# Designing a minibinder against a flavodoxin-like protein from Georgenia

How does a small protein grip a surface that is both positively charged and greasy? This site, on a flavodoxin-like domain-containing protein from Georgenia, sets helices rich in arginine beside loops that expose leucine, proline and bare backbone. A binder has to accommodate the charges, cover the nonpolar patches and replace the hydrogen bonds of the water it displaces.

Target sequence: MGAVVVYESELGNTAAVARAVTEGLGTALDVELLDVATAPPPHEVVAQVLVVGGPTHALGMSRPSTRRDAAARGGRVVTTGIREWLGSSGPLSLPVTAFDTHVRHPDLPGHAGRKAARVLLRLGAELLTEPESFYVRDAEGPLLPGELERARDWGRRIGALAARDPAAGPPSPEEKT

Starting design, a 72-residue minibinder: MFKNLEEILEFMKEEGYYYDFTDEDYEKLKKFVESNPYPSYDFLKEFILYIAKIGGKLYYKDEDDDDPKPVV

The two are predicted to dock like this:
């Protein structure tokens, strides 16, 4: 089996990070990279690891209002972001992690990757490694120097960890407390 | 876009922020918001930095954490 990376991106920065993470994962696993608009619900994903990425919009995962602001800045129109995609899911039990993009200064709490990971954990997922943040200079970008290489390195780490964890079996509902 | 102090505070609360402001803090924050009629999400960063400047008590709690943590 392999890895699945699902991402939301309006201004291109998160998509670039997702591609770099996919490159890193690809050194150990087969990888499927999906725009959130085309991804199956999280509970239908069959993989050794699910990686979820999204931009941080105003202290968290995007909302319709913040996505409209991104579109007004020349970004892609995104009607369903990772917030809604995660909300569409039933229980799941596969290994997961997450990432986000946001400005480094000030580095305010409320990162989309951490919030996405929290939702996945409430659904029953197992956290493979701590979520990661990748930094942009401004809301429109660009990514700070070195961030794409850091994303590739992080993808390699995820791939190595997932290869060590044989518990990434088929997803099935389990009662967990 | 934020129209007033109440909208900003409610948005922050929805995102996991907590606050314990004095009456003096509220007066300063209200004036700060009224003096900046452009309610962008970039203003939200300036607003939080201003809270830190005046010594306002602002905390963040992840949904899975037991206790709020200071933002600044």
């Amino acid at each position: 089996m392999g890895a699945v990376v699902v991402y939301e991106s309006e201004l291109g920065n998160t998509a670039a990070v997702a591609r770099a993470v996919t490159e890193g994962l690809g050194t150990a696993l087969d990888v499927e990279l999906l725009d959130v608009a085309t991804a199956p619900p999280p509970h239908e994903v069959v993989a050794q690891v699910l990686v979820v990425g999204g931009p941080t919009h105003a202290l968290g995962m995007s909302r319709p209002s913040t996505r409209r602001d991104a579109a007004a800045r020349g970004g892609r129109v995104v009607t369903t972001g990772i917030r809604e995609w995660l909300g569409s899911s039933g229980p799941l039990s596969l290994p997961v992690t997450a990432f986000d993009t946001h400005v480094r200064h000030p580095d305010l709490p409320g990162h989309a990757g951490r919030k996405a990971a929290r939702v996945l954990l409430r659904l029953g997922a197992e956290l493979l490694t701590e979520p990661e943040s990748f930094y942009v200079r401004d809301a429109e970008g660009p990514l700070l120097p070195g961030e794409l290489e850091r994303a590739r390195d992080w993808g390699r780490r995820i791939g190595a960890l997932a290869a060590r964890d044989p518990a990434a079996g088929p997803p099935s509902p389990e009662e967990k407390t | 876009m934020f129209k007033n102090l109440e909208e900003i505070l409610e948005f922050m609360k929805e995102e996991g922020y907590y606050y314990d402001f004095t009456d003096e803090d509220y007066e300063k924050l209200k004036k700060f918001v009224e003096s900046n009629p452009y309610p962008s999400y970039d203003f939200l960063k300036e607003f939080i930095l201003y809270i830190a400047k005046i010594g306002g008590k602002l905390y963040y709690k992840d949904e899975d954490d037991d206790d709020p943590k200071p933002v600044v």

Every structure and every effect on binding described here comes from computation, not from experiment. Each variant is built on the running best, initially the starting design, and compared with it. Edited residues always belong to the binder, and the partners they touch belong to the target.

## 1. E15W/D64Y

Q: Glu15, in the binder's first helix, forms salt bridges with the target's Arg63, Arg83 and Lys115, makes a backbone hydrogen bond with Lys115 and rests on Leu59. Loop residue Asp64 only grazes Arg118 and Arg122. What if both become aromatic?

A: Predicted affinity decreases sharply, and no reliable pose emerges. The likelier cause is the loss of Glu15, since tryptophan cannot balance that cluster of positive charges.

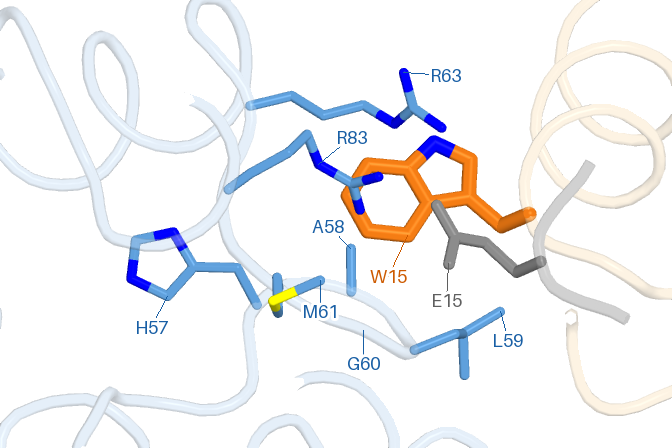
E15W near the target's Leu59, Arg63 and Arg83, with the old side chain gray, the new one orange and target residues blue. The close-ups each come from a single predicted structure, whose polar contacts are dashed; the discussion ignores those that don't recur across predictions.

## 2. I48K/L49V

Q: In the third helix, Ile48 lies against the target's Leu59 and Leu108, and Leu49 against Pro106. How do lysine and valine fare here?

A: The variant is predicted to bind worse. Lys48 keeps Leu108 and hydrogen-bonds to the Asp107 backbone but leaves Leu59, while Val49 has no lasting partner. Several neighboring contacts also rearrange. A positive charge beside the leucines may be costly, though the edits cannot be separated.

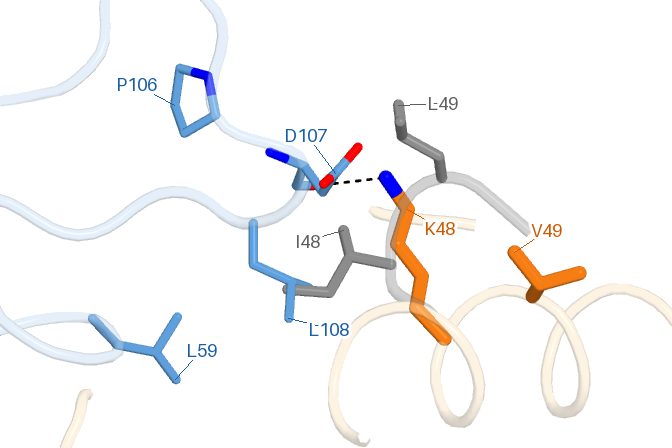
I48K/L49V with the target's Leu59, Pro106, Asp107 and Leu108.

## 3. L44F/L49W/Y60R

Q: The binder's Leu44 sits on Ala58 and Leu59, Leu49 on Pro106, and Tyr60, in the second strand, on Pro109 and Gly110. What comes of larger helix residues and an arginine in the strand?

A: The combination is predicted to be strongly deleterious, with no dependable pose. The rings may crowd the interface, and Arg60 brings positive charge toward an already positive surface.

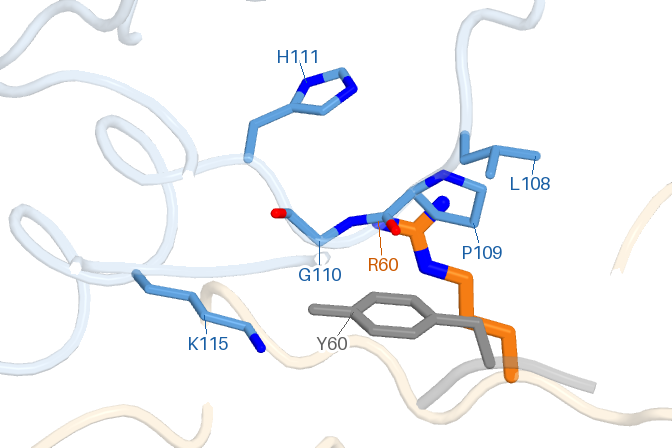
Y60R near the target's Pro109, Gly110 and Lys115, with the variant laid onto the earlier design's pose.

## 4. Y60L/D62E/E63W

Q: Beyond Tyr60 and its Pro109 and Gly110 contacts, the binder's loop pairs Asp62 with Arg118 and Glu63 with Arg122. What happens when all three change?

A: Predicted affinity decreases. Trp63 spreads over the target's Arg114, Ala117, Arg118, Leu121 and Pro131, and Glu62 pairs with Arg114, but Leu60 retains only Pro109. The new packing apparently fails to repay the lost ring and ion pairs.

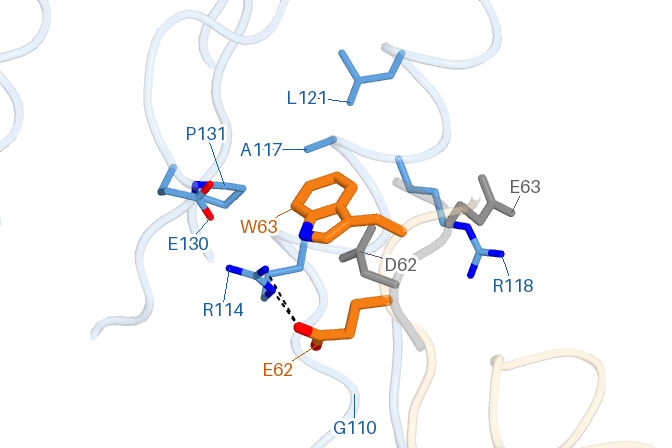
E63W/D62E near the target's Arg114, Arg118, Leu121 and Pro131, with the old binder laid onto the new pose.

## 5. E15K/L44V

Q: Glu15 faces the target's Arg63, Arg83 and Lys115, and Leu44 covers Ala58 and Leu59. What follows from reversing the charge of one and shortening the other?

A: The variant is predicted to bind far worse, and its placement is uncertain. Lys15 would probably be repelled where glutamate is attracted, and valine may fall short of the nonpolar patch.

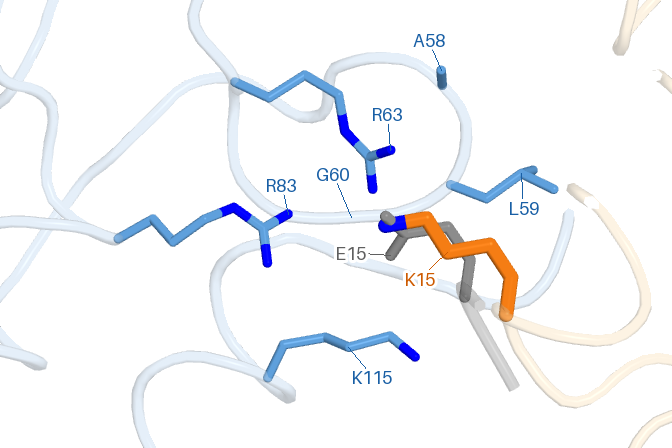
E15K among the target's Leu59, Arg63, Arg83 and Lys115.

## 6. Y60T/D62Q

Q: Tyr60 rests on the target's Pro109 and Gly110, and Asp62 forms a salt bridge with Arg118. How do neutral polar replacements compare?

A: They are predicted to be harmful, and no trustworthy pose results. Threonine lacks a flat face to lay on proline and glutamine lacks a charge, so either could contribute.

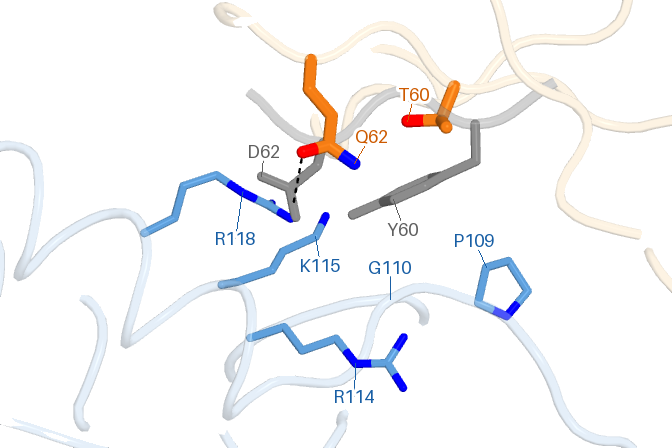
Y60T/D62Q near the target's Pro109, Gly110, Arg114 and Arg118.

## 7. D42E/Y60G/D64Q

Q: Asp42, in the third helix, just brushes the target's Arg73, as Asp64 does Arg118 and Arg122. What if both lengthen while Tyr60 gives up the ring it lays on Pro109 and Gly110?

A: The variant is predicted to bind worse. Glu42 reaches Arg73 for a salt bridge, but Gly60 has no stable contact and Gln64 only skims Arg118. The binder shifts, its Tyr17 hydrogen bond moves from the backbone of Pro109 to that of Gly110, and its Asp62 loses the salt bridge to Arg118. Tyr60 may help hold the pose.

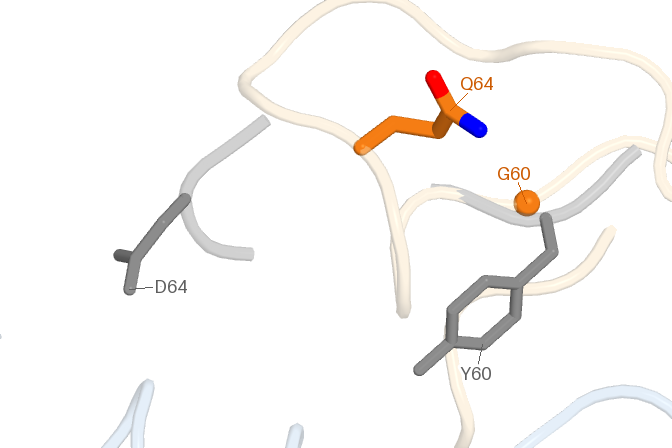
D64Q/Y60G with the old binder laid onto the new pose, and no target residue near enough to draw.

## 8. Y41R/L44Q/K45F

Q: Along the third helix, Tyr41 touches the target's Ala58, Thr66 and Asp69 and hydrogen-bonds to Ser65. Leu44 covers Ala58 and Leu59, and Lys45 leans on Pro106. What does rewriting this face do?

A: Predicted affinity decreases, and the pose cannot be trusted. Plausibly, Arg41 sits poorly near the target's Arg73 and polar Gln44 is a weak match for Leu59.

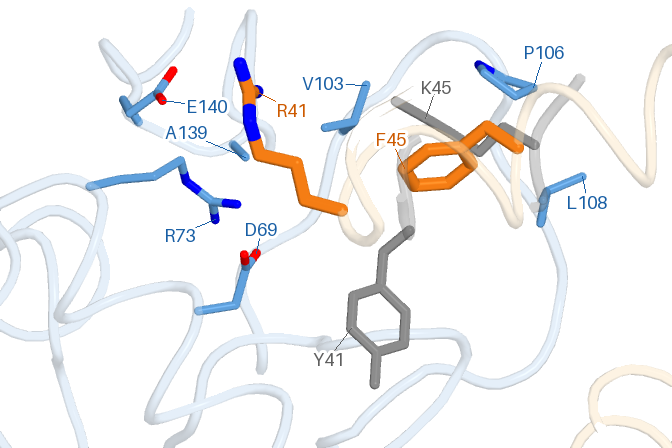
Y41R/K45F near the target's Asp69, Arg73, Pro106 and Leu108.

## 9. Y26W/A52F

Q: Neither Tyr26, in the second helix, nor Ala52, in the third, keeps steady contact with the target. Does enlarging them matter?

A: This variant is predicted to bind better and becomes the running best. Phe52 reaches the target's Leu108, while Trp26 stays out of the interface. Extra nonpolar contact could help, but so could altered packing within the binder.

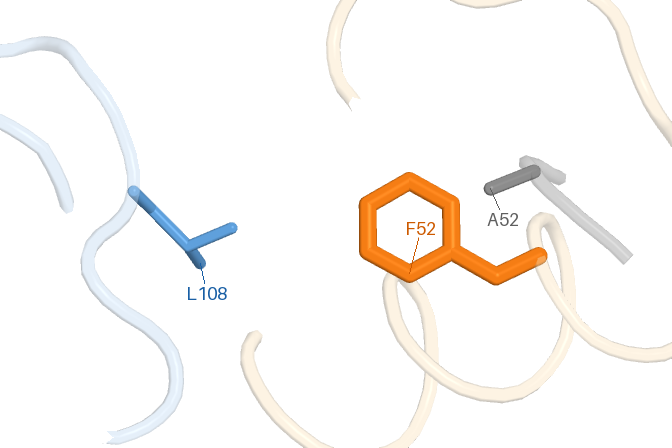
A52F beside the target's Leu108.

## 10. E15R/Y41E/D62V

Q: In the running best, Glu15 still engages Arg63, Arg83 and Lys115. Tyr41 contacts Ala58, Ser65 and Thr66, and Asp62 now pairs with Arg114. What does this redistribution of charge do?

A: It is predicted to be severely deleterious, leaving no credible pose. Arginine among the target's positive residues is the leading suspect, although the Tyr41 ring and the Asp62 charge disappear too.

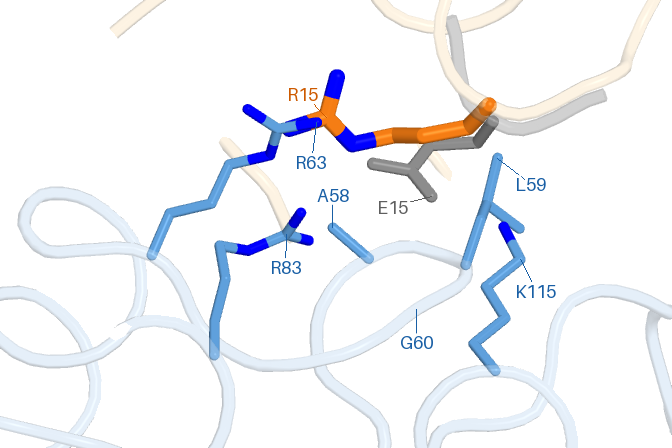
E15R near the target's Arg63, Arg83 and Lys115, with the variant laid onto the earlier design's pose.

## 11. F52L/Y60K

Q: The binder's Phe52 touches Leu108, and its Tyr60 covers Pro109 and Gly110. How do leucine and lysine compare with these rings?

A: Predicted affinity decreases steeply, and the binder finds no convincing placement. Leucine keeps position 52 nonpolar, so the likelier problem is Lys60, which trades a ring for positive charge near the target's Lys115 and Arg118.

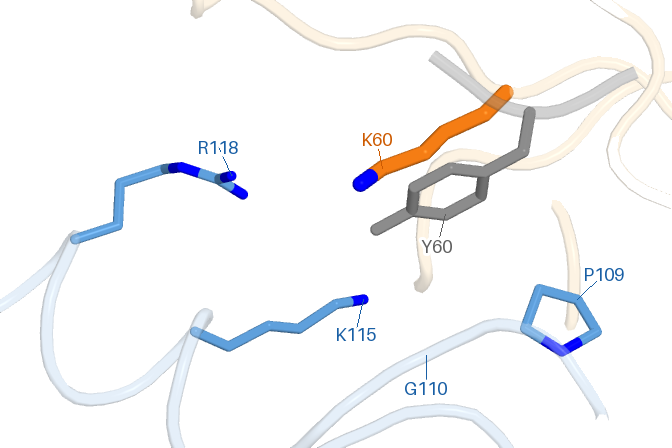
Y60K near the target's Pro109, Gly110, Lys115 and Arg118.

## 12. E15Y/E63W/V71F

Q: Glu15 sits in the target's positive cluster, Glu63 pairs with Arg118 and Arg122, and Val71, near the binder's end, touches Pro109. What if all become aromatic?

A: The variant is predicted to bind much worse, with no reliable pose. Rings can stack on arginine but cannot cancel its charge. Each replacement of Glu15 so far accompanies a large predicted loss, which implicates that position even though it never changes alone.

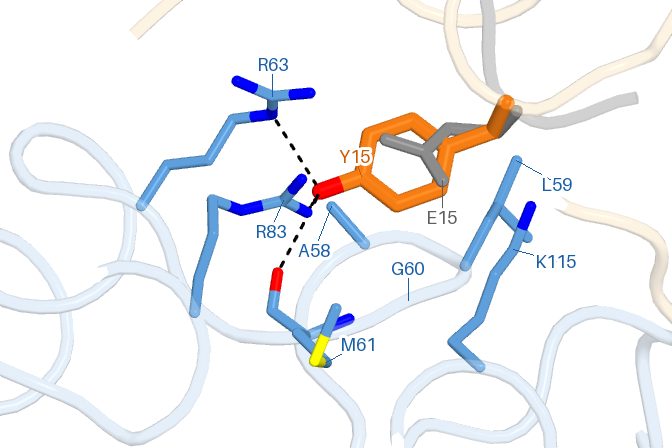
E15Y near the target's Leu59, Arg63, Arg83 and Lys115.

## 13. F52L/D62E

Q: Phe52 rests on the target's Leu108, and Asp62 pairs with Arg114. What results from a smaller nonpolar residue and a longer acid?

A: Predicted affinity increases, and both edits enter the running best. The contacts do not explain why: Leu52 loses steady touch with the target, and Glu62 only brushes Arg114, Lys115 and Arg118. The salt bridge to Arg118 passes from the binder's Glu63 to its Asp65. Since Leu52 is tolerated here, Lys60 looks more clearly responsible for variant 11.

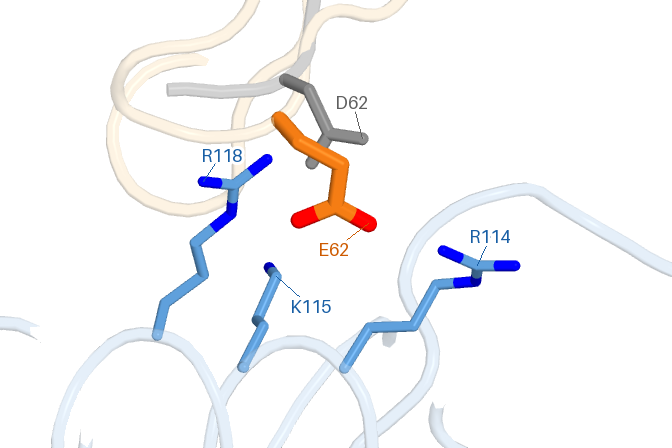
D62E near the target's Arg114, Lys115 and Arg118.

## 14. F11W/L49E/E62Y

Q: Phe11, in the first helix, lies on the target's Ala58 and Arg63. Leu49 touches Pro106, and Glu62 hovers by Arg114, Lys115 and Arg118. What do tryptophan, glutamate and tyrosine bring?

A: Together they are predicted to be beneficial, and they are carried forward. Trp11 keeps the old contacts, adds Thr66 and hydrogen-bonds to the Ala58 backbone. Glu49 still touches Pro106. Tyr62 lies against Arg114 and Lys115 and hydrogen-bonds to both the backbone and side chain of His111. Rings that also carry a polar group seem to suit this mixed surface, but no single edit can claim the gain.

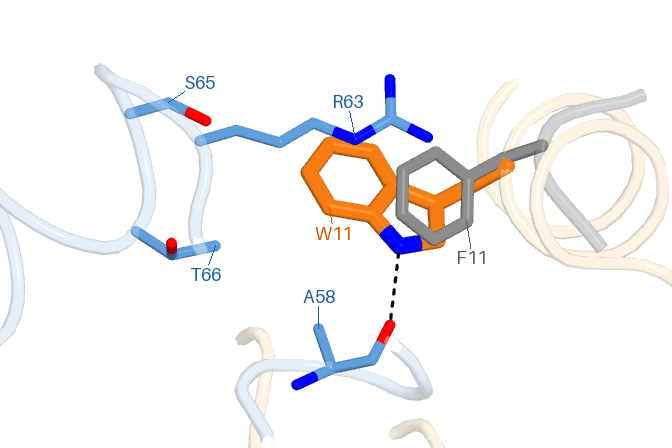
F11W with the target's Ala58, Arg63, Ser65 and Thr66.

## 15. K45Y/Y62E/D64G

Q: Lys45 leans on the target's Pro106, Tyr62 holds His111, Arg114 and Lys115, and Asp64 now pairs with Arg122. What if position 45 gains a ring, 62 returns to glutamate and 64 loses its side chain?

A: The set is predicted to be neutral, so the running best stands. Tyr45 covers Ala58, Leu59 and Pro106 and hydrogen-bonds to the Leu59 backbone. Glu62 exchanges the His111 bonds for salt bridges to Arg114 and Arg118, and Gly64 loses Arg122. Gains and losses may cancel.

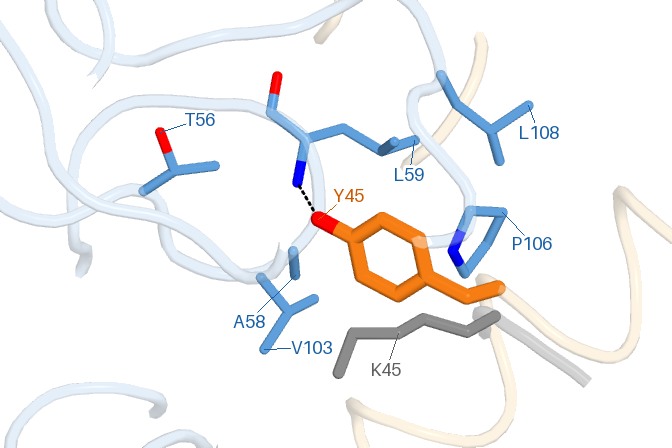
K45Y near the target's Ala58, Leu59 and Pro106.

## 16. K45Y/Y62E

Q: Suppose Lys45, on Pro106, and Tyr62, on His111, Arg114 and Lys115, change as before while Asp64 stays. Does the answer differ?

A: Predicted affinity again holds about level. Tyr45 also reaches the target's Leu108, Glu62 pairs with Arg114, and the binder's Glu14 loses its salt bridge to Arg63. Comparison with variant 15 suggests that Asp64 contributes little in this setting.

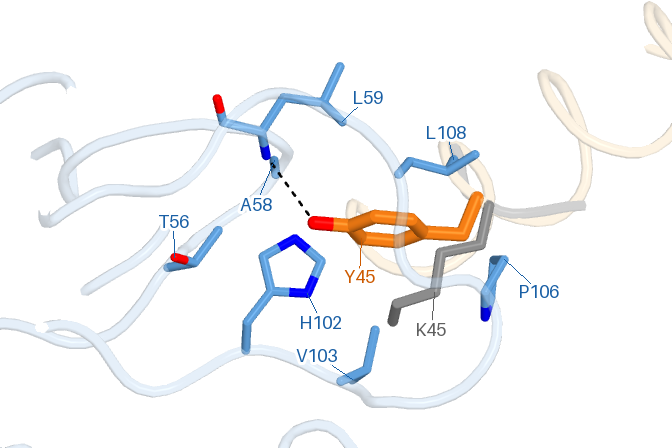
K45Y with the target's Ala58, Leu59, Pro106 and Leu108.

## 17. K45Y/G56A/Y62E

Q: The same pair of edits, at the Pro106 and His111 contacts, now comes with alanine at Gly56, a binder loop residue with no steady partner. What does the methyl group add?

A: The variant is predicted to bind about as well as the running best, which is kept. Ala56 stays clear of the target, Tyr45 extends to Val103, and Glu62 pairs with Arg114 and Arg118. The methyl group appears to make little difference.

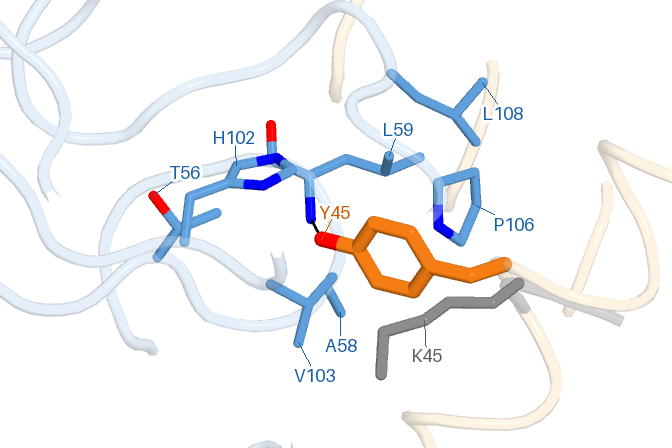
K45Y near the target's Leu59, Val103, Pro106 and Leu108.

## 18. E14L/I48G

Q: Glu14, in the first helix, forms a salt bridge with the target's Arg63, and Ile48 lies on Leu59 and Leu108. What happens without that charge and that side chain?

A: The edits are predicted to be harmless but bring no gain, and they are not kept. Leu14 rests against Arg63, and Gly48 scarcely reaches Leu108. The binder's Met12 now touches Leu59, and its Lys45 hydrogen-bonds to the backbone of Val103 and Pro106, which may compensate. Lost packing at position 48 is therefore unlikely to explain variant 2 by itself.

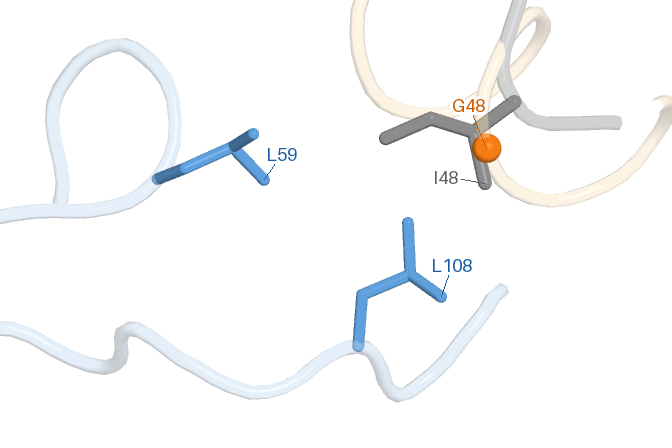
I48G beside the target's Leu59 and Leu108.

## What this target wants from a binder

The overall best is variant 14, which differs from the start by F11W/Y26W/L49E/A52L/D62Y. It is predicted to bind far better than the starting design, and its modelled interface is confident.

Final sequence: MFKNLEEILEWMKEEGYYYDFTDEDWEKLKKFVESNPYPSYDFLKEFIEYILKIGGKLYYKYEDDDDPKPVV

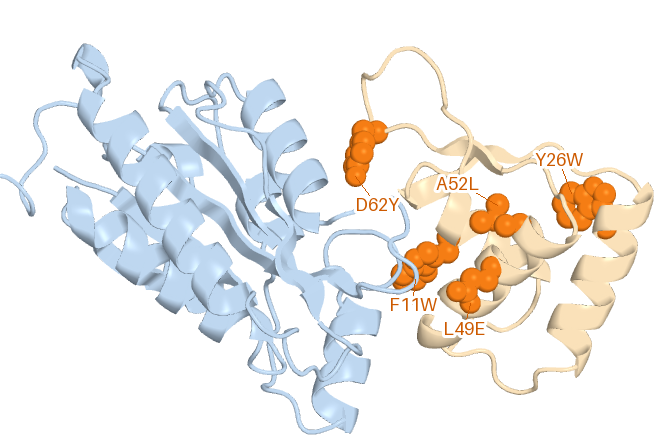
The whole final complex, with the target pale blue, the binder pale orange and the side chains that differ from the start as orange spheres.

The predictions most strongly favor keeping the binder's Glu15 against the target's Arg63, Arg83 and Lys115, and its Tyr60 flat on Pro109 and Gly110. Every variant replacing either is predicted to bind worse, though always alongside other edits. More tentatively, they favor Tyr41 by Ser65 and a medium-sized nonpolar Leu44 over Ala58 and Leu59. The binder's Tyr17, never edited, also covers Leu59 and hydrogen-bonds to the Pro109 backbone.

The favored design adds rings that can both pack and hydrogen-bond: Trp11 at the target's Ala58 and Tyr62 at His111. Glutamate at 62 does about as well when paired with Tyr45. Acids at binder positions 42 and 63 to 65 meet the outlying arginines, while positions 14, 48, 52 and 64 appear more forgiving.

The predictions argue against positive charge at binder positions 15 and 60, aromatic replacements for Glu15, and stripping the ring from Tyr60, even when other edits add contacts elsewhere.